Interviewer: The target is a glycosyltransferase family 25 protein from Acinetobacter bereziniae.

Target sequence: MNFVISLASAKERRLHIVNEFQAQNIEFIFFDAIQPEQISSMEEKYGISLINSGLTAGEKACFFSHVEIWNIAVSKEMKYIAIFEDDVFFS

Starting nanobody: DVQLQESGGGLVQAGGSLRLSCAASGSISDLDLIGWWRQAPGKEREFVARIANDGTTKLADSVKGRFTISIDSAENTLALQMNRLKPEDTAVYYCFAFYYNQYWGQGTQVTVSS

Backbone model:
């Protein structure tokens, strides 16, 4: 399964991604990017502390987006996954 | 939240025709995309056809000239008219929509016998 990490509020960017994957005939699903305010709840959920990691809030949020996707993949017994990031968030 | 429900699937002989419908819980005119994907046994889901909110359509090369996609605004339904059906068109057909997120129906089986 192919995952695209993107902001749930980014409709126009998401529409572009939908059109690109359709043109390639590739099935995918969106993953709502973990936000910095969710970091503490993610740390509690997984028993992982990143407080002294030296990572920025954005890097911690990105890390937990990947962890969440892997948790979904394991729980649904997916044979493979591919993860794509939408880097346009920072323009 | 968009809920989609397909209907019109069934068994048809090769060369025959079938019309699929998809009912949406909200106004179809509010969606950015609405369309059809299909999945044959043991294969990945593949694109069939879609209509964008500006009325433009796209069809997969494998169905161009045989399939027609349309919206019935009065009934708030998406339709897929499938003509000259082939055994390779046998699949579960999924209605899909996009508006901030992707939304999928449960699928309807189309079986084309030789």
């Amino acid at each position: 399964m192919n995952f695209v990490i993107s902001l749930a509020s980014a409709k126009e960017r998401r529409l572009h991604i939908v059109n690109e994957f359709q043109a390639q005939n590739i099935e995918f699903i969106f993953f709502d990017a973990i936000q910095p305010e969710q970091i503490s709840s993610m740390e509690e959920k997984y028993g992982i502390s990143l407080i002294n990691s030296g990572l920025t809030a954005g890097e911690k949020a990105c890390f937990f987006s990947h962890v969440e996707i892997w948790n979904i993949a394991v729980s649904k017994e997916m044979k493979y996954i591919a993860i794509f990031e939408d880097d346009v968030f920072f323009s | 939240d968009v809920q989609l429900q397909e209907s019109g699937g069934g068994l048809v002989q090769a060369g025959g025709s079938l019309r699929l419908s998809c009912a949406a819980s909200g106004s179809i005119s509010d969606l950015d995309l609405i369309g059809w994907w299909r999945q044959a046994p043991g294969k990945e889901r593949e694109f069939v056809a879609r209509i964008a909110n500006d009325g433009t359509t796209k069809l997969a090369d494998s169905v161009k000239g045989r399939f027609t996609i349309s919206i019935d605004s009065a009934e708030n339904t998406l339709a897929l008219q499938m003509n000259r059906l082939k055994p390779e068109d046998t699949a579960v057909y999924y209605c899909f929509a996009f508006y901030y997120n992707q939304y999928w129906g449960q699928g309807t089986q189309v079986t084309v016998s030789s």

Designer: Every structure and binding outcome here is computed, and none is measured.

Interviewer: Numbering sequentially along each chain, what's the predicted binding outcome of Phe96Asn in the nanobody?

Designer: An improvement, so this mutant becomes the template. Phe96, in CDR3, has no consistent target contact, and Asn96 only grazes the target's Gln22. Nearby, the binder's Phe98 gains contact with target Lys11 and its Gln102 with Val18, though its Asn101 loses a hydrogen bond to Arg14. Framework Glu44 also comes near the like-charged target Glu27. The benefit may be indirect, through how the loop settles.

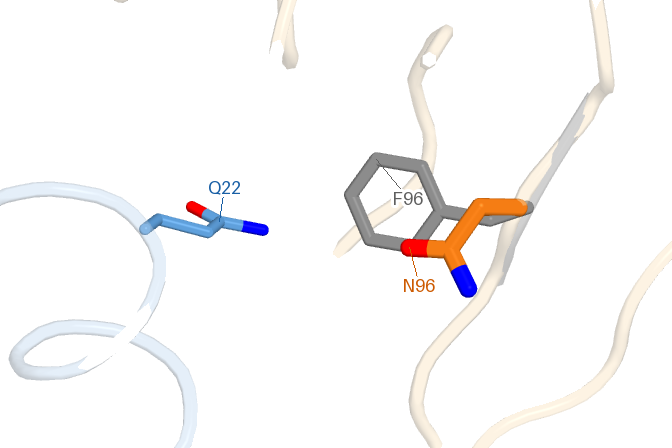
Phe96Asn near target Gln22, with the old side chain gray, the new one orange and target residues blue. Each close-up shows one of several predicted models, with close polar atoms joined by dashes; only those that persist from model to model count as bonds in the text.

Interviewer: What is the expected binding outcome of Asp32Glu in CDR1?

Designer: Probably diminished binding. The binder's Asp32 forms a salt bridge with Lys11 and rests against Leu15, both on a target helix. Glutamate keeps the bridge but loses Leu15, while the binder's Phe98 and Tyr99 lose contact with Lys11. The charge is unchanged, so the extra length seems to be the trouble.

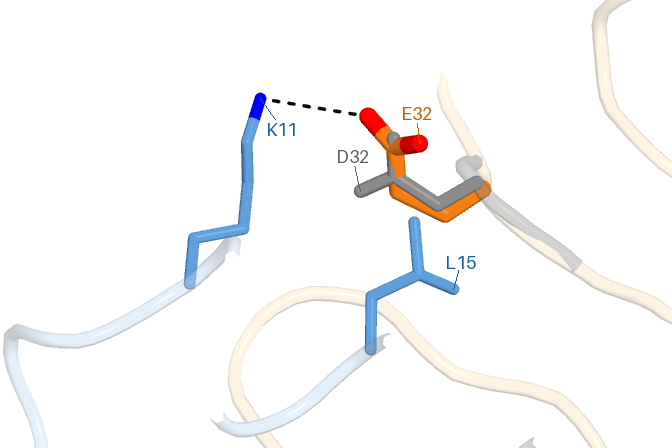
Asp32Glu with target Lys11 and Leu15.

Interviewer: Is the interaction with the target likely to be reinforced by Lys58Arg?

Designer: No, likely left as is, and the template stays. Lys58 in CDR2 makes no lasting contact. Arginine hydrogen-bonds to the backbone of target Asn19, and the binder's Arg50 also bonds to that residue. Such bonds may do little more than replace those with water.

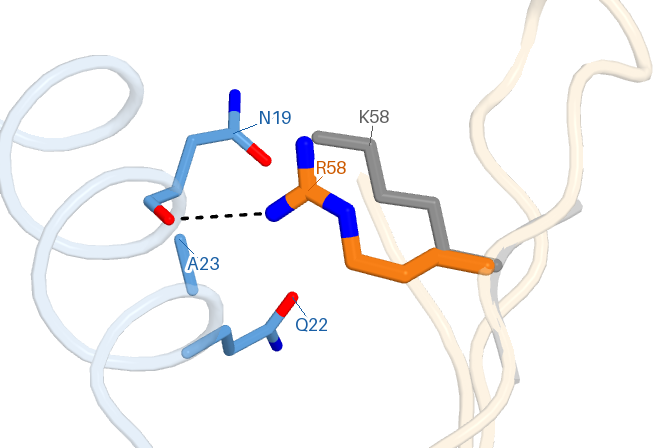
Lys58Arg with target Asn19, Gln22 and Ala23.

Interviewer: Does Phe98Leu/Gln102Asp do anything to predicted binding at all?

Designer: Yes, it weakens it greatly, leaving no reliable pose. In the template, Phe98 lies against Lys11, Arg14, Leu15 and Val18 on the target helix, and Phe30 on a strand. Gln102 touches Val18, Phe28 and Phe30 and hydrogen-bonds to the Phe28 backbone. Shrinking the ring and putting a charge by that greasy patch could both hurt, but I can't separate them.

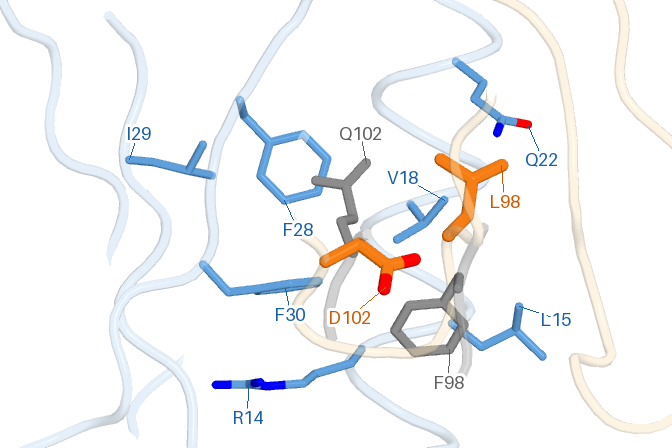
Phe98Leu/Gln102Asp laid onto the template's pose, with target Arg14, Leu15, Val18, Phe28 and Phe30 among the residues drawn.

Interviewer: What is the expected affinity change for the Phe98Gly mutant?

Designer: A large decrease, with no dependable placement on the target. This mutation isolates position 98. Glycine removes the ring spanning the helix and target Phe30, and makes the loop more flexible. I infer that the ring anchors the interface.

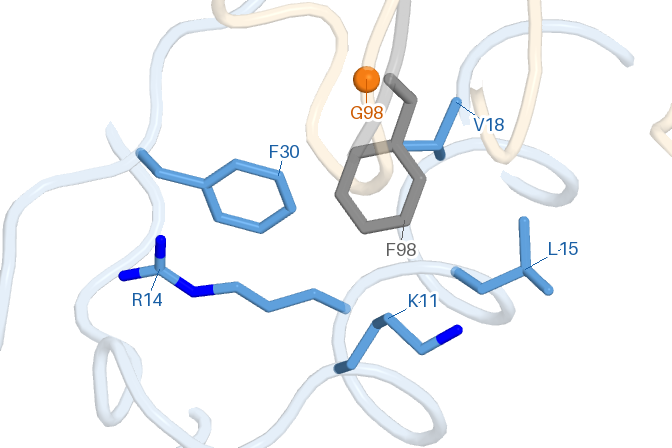
Phe98Gly laid onto the template's pose, with target Lys11, Arg14, Leu15, Val18 and Phe30.

Interviewer: What's the predicted binding outcome of Arg50Thr?

Designer: No meaningful shift, so the template keeps arginine. In CDR2, Arg50 only brushes the target's Asn19 and Gln22, while the shorter threonine sits against Gln22. The long, charged side chain appears dispensable.

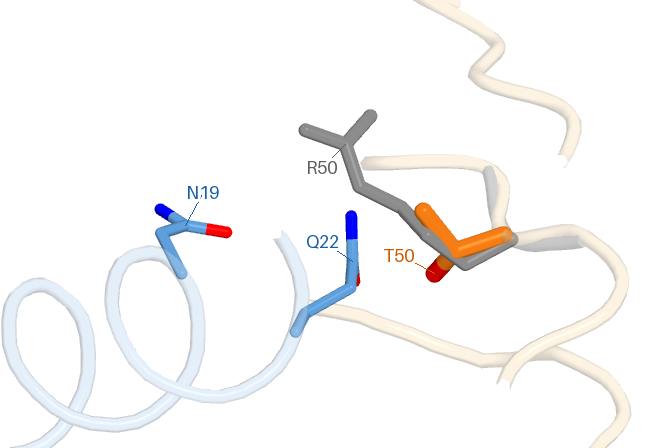
Arg50Thr with target Asn19 and Gln22.

Interviewer: What is the expected binding outcome of Phe98Gln/Tyr100Gly?

Designer: Probably much diminished binding, and the complex has no trustworthy pose. Polar glutamine replaces the Phe98 ring. Glycine removes the Tyr100 side chain, at a CDR3 position that touches target Ser9 and Lys11 and makes a backbone hydrogen bond with Arg14. Losing Phe98 could be enough, so the cost at position 100 is unclear.

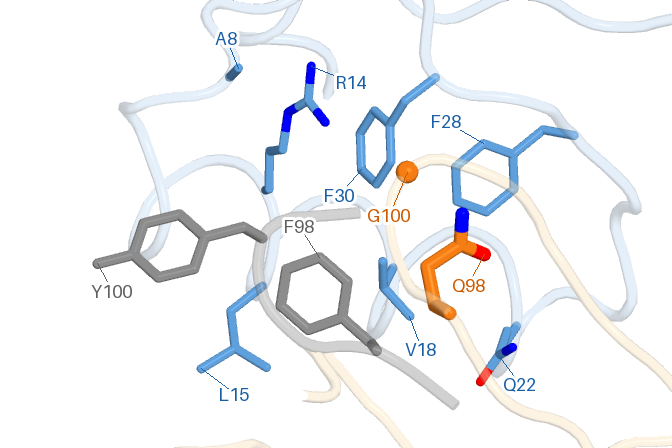
Phe98Gln/Tyr100Gly with target Ala8, Arg14, Leu15, Val18, Gln22, Phe28 and Phe30.

Interviewer: Is the interaction likely to be reinforced by Thr56Ser?

Designer: No, likely left as is, and the template is unchanged. Neither side chain at this CDR2 position holds a contact with the target, so dropping a methyl group plausibly matters little.

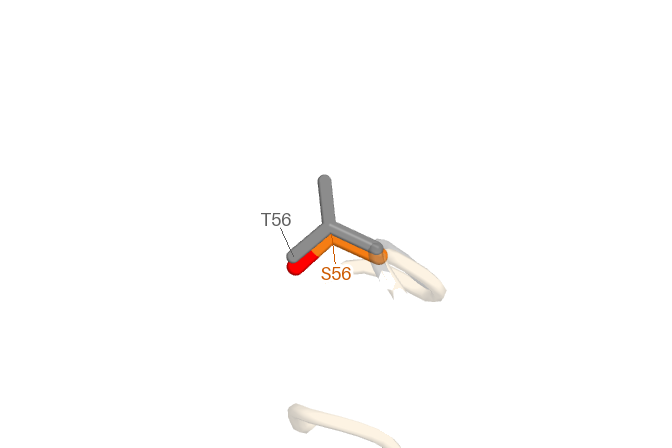
Thr56Ser, with no target residue close enough to be drawn.

Interviewer: Does Leu33Ala/Asn101Ser do anything to predicted binding?

Designer: Yes, it weakens it sharply, and no convincing pose emerges. Leu33 in CDR1 covers the target's Leu15 and Val18, whereas Asn101 in CDR3 only skims its Arg14, Phe30 and Asp32. I suspect the lost hydrophobic cover, but neither mutation appears alone.

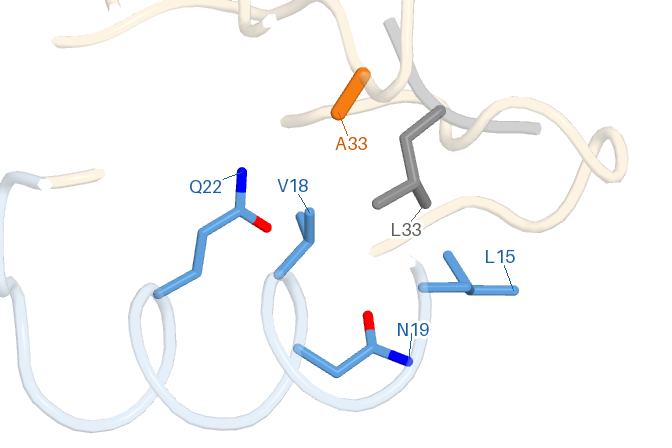
Leu33Ala with target Leu15, Val18, Asn19 and Gln22.

Interviewer: What is the expected affinity change for the Asn101Glu mutant?

Designer: A decrease. Where asparagine makes only glancing contact, glutamate forms a salt bridge with target Arg14, but it also approaches the target's negatively charged Asp32. The binder's Gln102 loses contact with Val18 too. Accommodating the longer side chain may disturb the loop's packing more than the bridge repays.

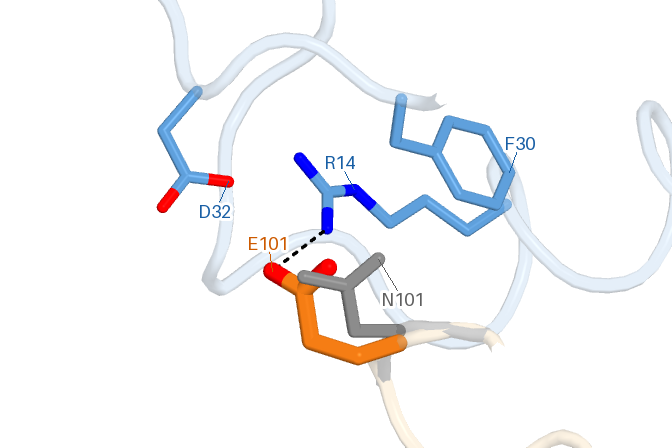
Asn101Glu with target Arg14, Phe30 and Asp32.

Interviewer: What's the predicted binding outcome of Asn96Gly/Phe98Arg/Tyr100His?

Designer: A large reduction, without a credible pose. Asn96 gives up only its light touch on target Gln22, and histidine offers Ser9 and Lys11 a smaller ring than Tyr100. Arg98 would put a positive charge on a hydrophobic patch beside the target's Lys11 and Arg14. That looks unfavorable, though the three mutations can't be disentangled.

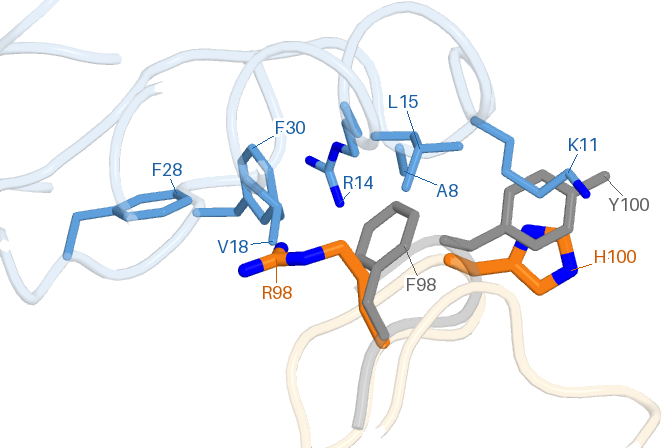
Phe98Arg/Tyr100His laid onto the template's pose, with target Lys11, Arg14, Leu15, Val18 and Phe30 among the residues drawn.

Interviewer: What is the expected binding outcome of Phe98Asp/Tyr100Lys?

Designer: Probably far weaker binding, again with no settled pose. Aspartate might seem to suit the target's Lys11 and Arg14, but it cannot cover Leu15, Val18 and Phe30 as the ring does. Lys100 would also bring like charge toward Lys11. Either could contribute.

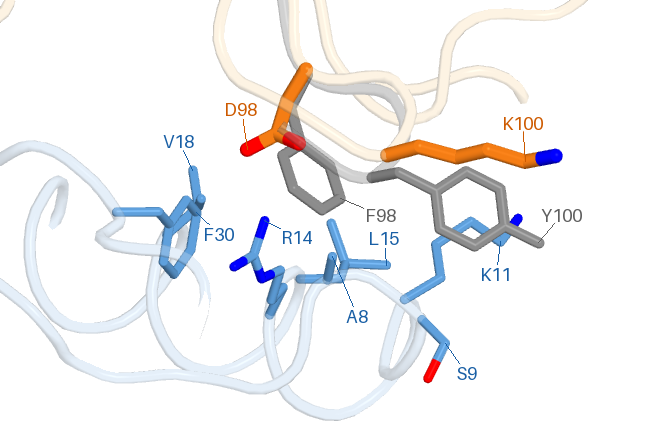
Phe98Asp/Tyr100Lys laid onto the template's pose, with target Ser9, Lys11, Arg14, Leu15, Val18 and Phe30 among the residues drawn.

Interviewer: Is the interaction likely to be reinforced by Arg50Thr/Thr56Ser/Asn101Asp?

Designer: Yes, likely reinforced, and all three mutations enter the template. Thr50 rests on target Gln22, and Ser56 stays off the interface. Each is neutral alone, which hints at Asp101 or at the combination. Yet Asp101 sits near the target's like-charged Asp32 and lacks glutamate's salt bridge to Arg14, so the contacts don't explain the gain.

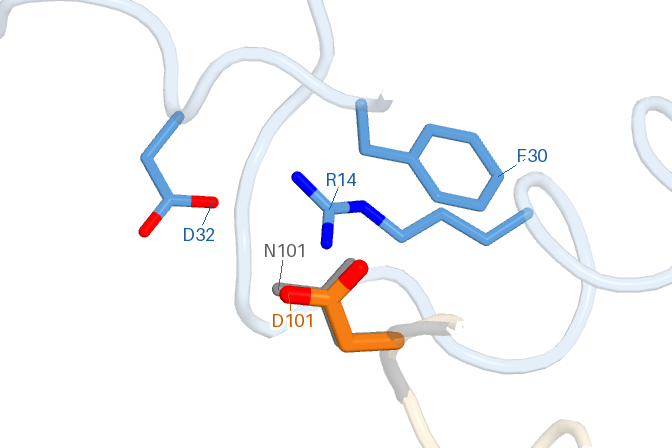
Asn101Asp with target Arg14, Phe30 and Asp32.

Interviewer: Does Lys58Arg/Gln102Leu do anything to predicted binding?

Designer: Yes, it strengthens it, and both mutations join the template. Arg58 again reaches the backbone of target Asn19. Leu102 gives up glutamine's hydrogen bond to the Phe28 backbone but keeps contact with Val18, Phe28 and Phe30, a nonpolar surface that should suit leucine. Lys58Arg is neutral on the earlier template, so leucine is the likelier contributor, although it never appears alone.

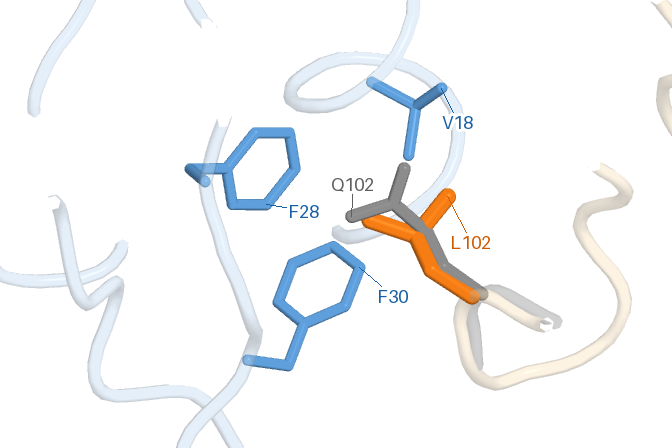
Gln102Leu with target Val18, Phe28 and Phe30.

Interviewer: What is the expected affinity change for the Tyr100Leu mutant?

Designer: A decrease, so tyrosine stays. Leucine retains the contact with target Lys11 and the backbone hydrogen bond with Arg14, but no longer reaches Ser9 in the adjoining loop. The binder's Asp32 also loses Leu15 and its salt bridge to Lys11. The tyrosine ring may help hold Lys11 where that aspartate can meet it.

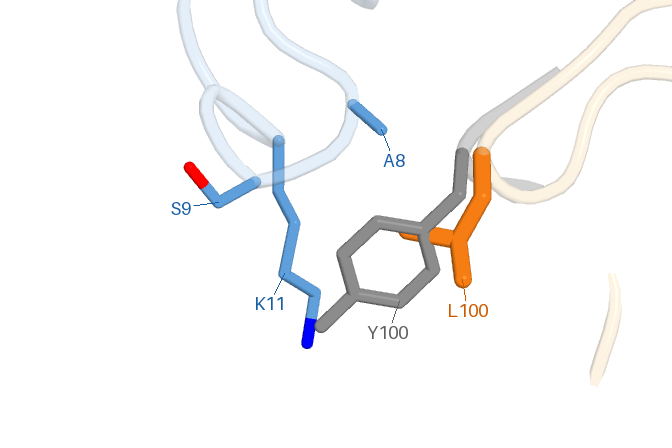
Tyr100Leu with target Ala8, Ser9 and Lys11.

Interviewer: What's the predicted binding outcome of Arg58His/Tyr100Arg?

Designer: A reduction. His58 loses the bond to target Asn19 and only grazes Gln22. Arg100 keeps the backbone bond with Arg14 and still touches Lys11, but sets like charges together and loses Ser9. The binder's Asp32 again lets go of Lys11 and Leu15. That echo of Tyr100Leu points toward the missing tyrosine, though His58 may share the cost.

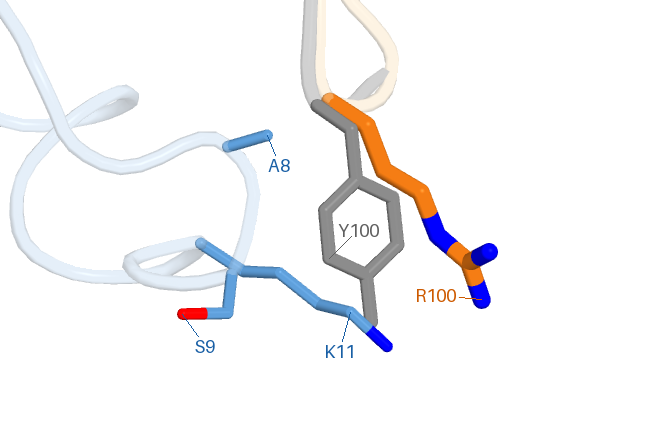
Tyr100Arg with target Ala8, Ser9 and Lys11.

Interviewer: Which design comes out best overall?

Designer: The template carrying Arg50Thr/Thr56Ser/Lys58Arg/Phe96Asn/Asn101Asp/Gln102Leu. It is predicted to bind far better than the starting nanobody, with moderate confidence in the modelled interface.

Final sequence: DVQLQESGGGLVQAGGSLRLSCAASGSISDLDLIGWWRQAPGKEREFVATIANDGSTRLADSVKGRFTISIDSAENTLALQMNRLKPEDTAVYYCNAFYYDLYWGQGTQVTVSS

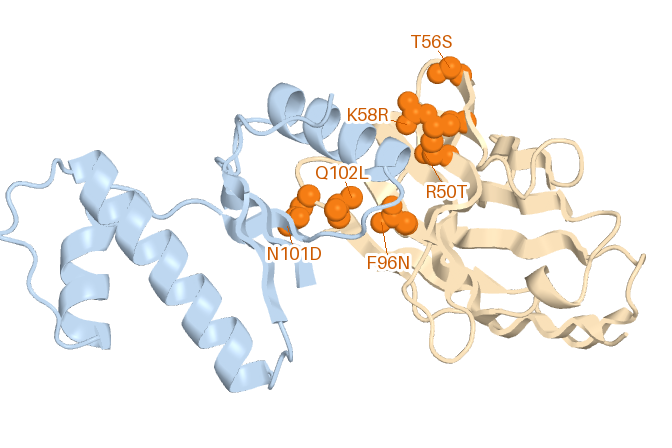
The whole final complex, with the target pale blue, the binder pale orange and side chains that differ from the start as orange spheres.

Interviewer: What does this target want from a binder?

Designer: The predictions favor hydrophobic cover over the target's Leu15, Val18, Phe28 and Phe30. The binder's Phe98 is central, flanked by Leu33 and Leu102, though the evidence for those leucines comes from combined mutations. Around target Lys11, they favor a short acidic side chain at binder position 32 and tyrosine at 100, with Tyr99 alongside.

The framework supplies the rest. Trp37 and Phe47 lie against target Gln22, and Arg45 forms a salt bridge with Glu27, but none is varied, so their preferences are unknown. Binder positions 50, 56 and 58 tolerate some change, and asparagine fares better than phenylalanine at 96.

The predictions argue against replacing Phe98 or Tyr100, and against glutamate at binder position 32 or 101. They also suggest caution about positive charge beside target Lys11, and about counting a new salt bridge or hydrogen bond as a gain when the packing around it suffers.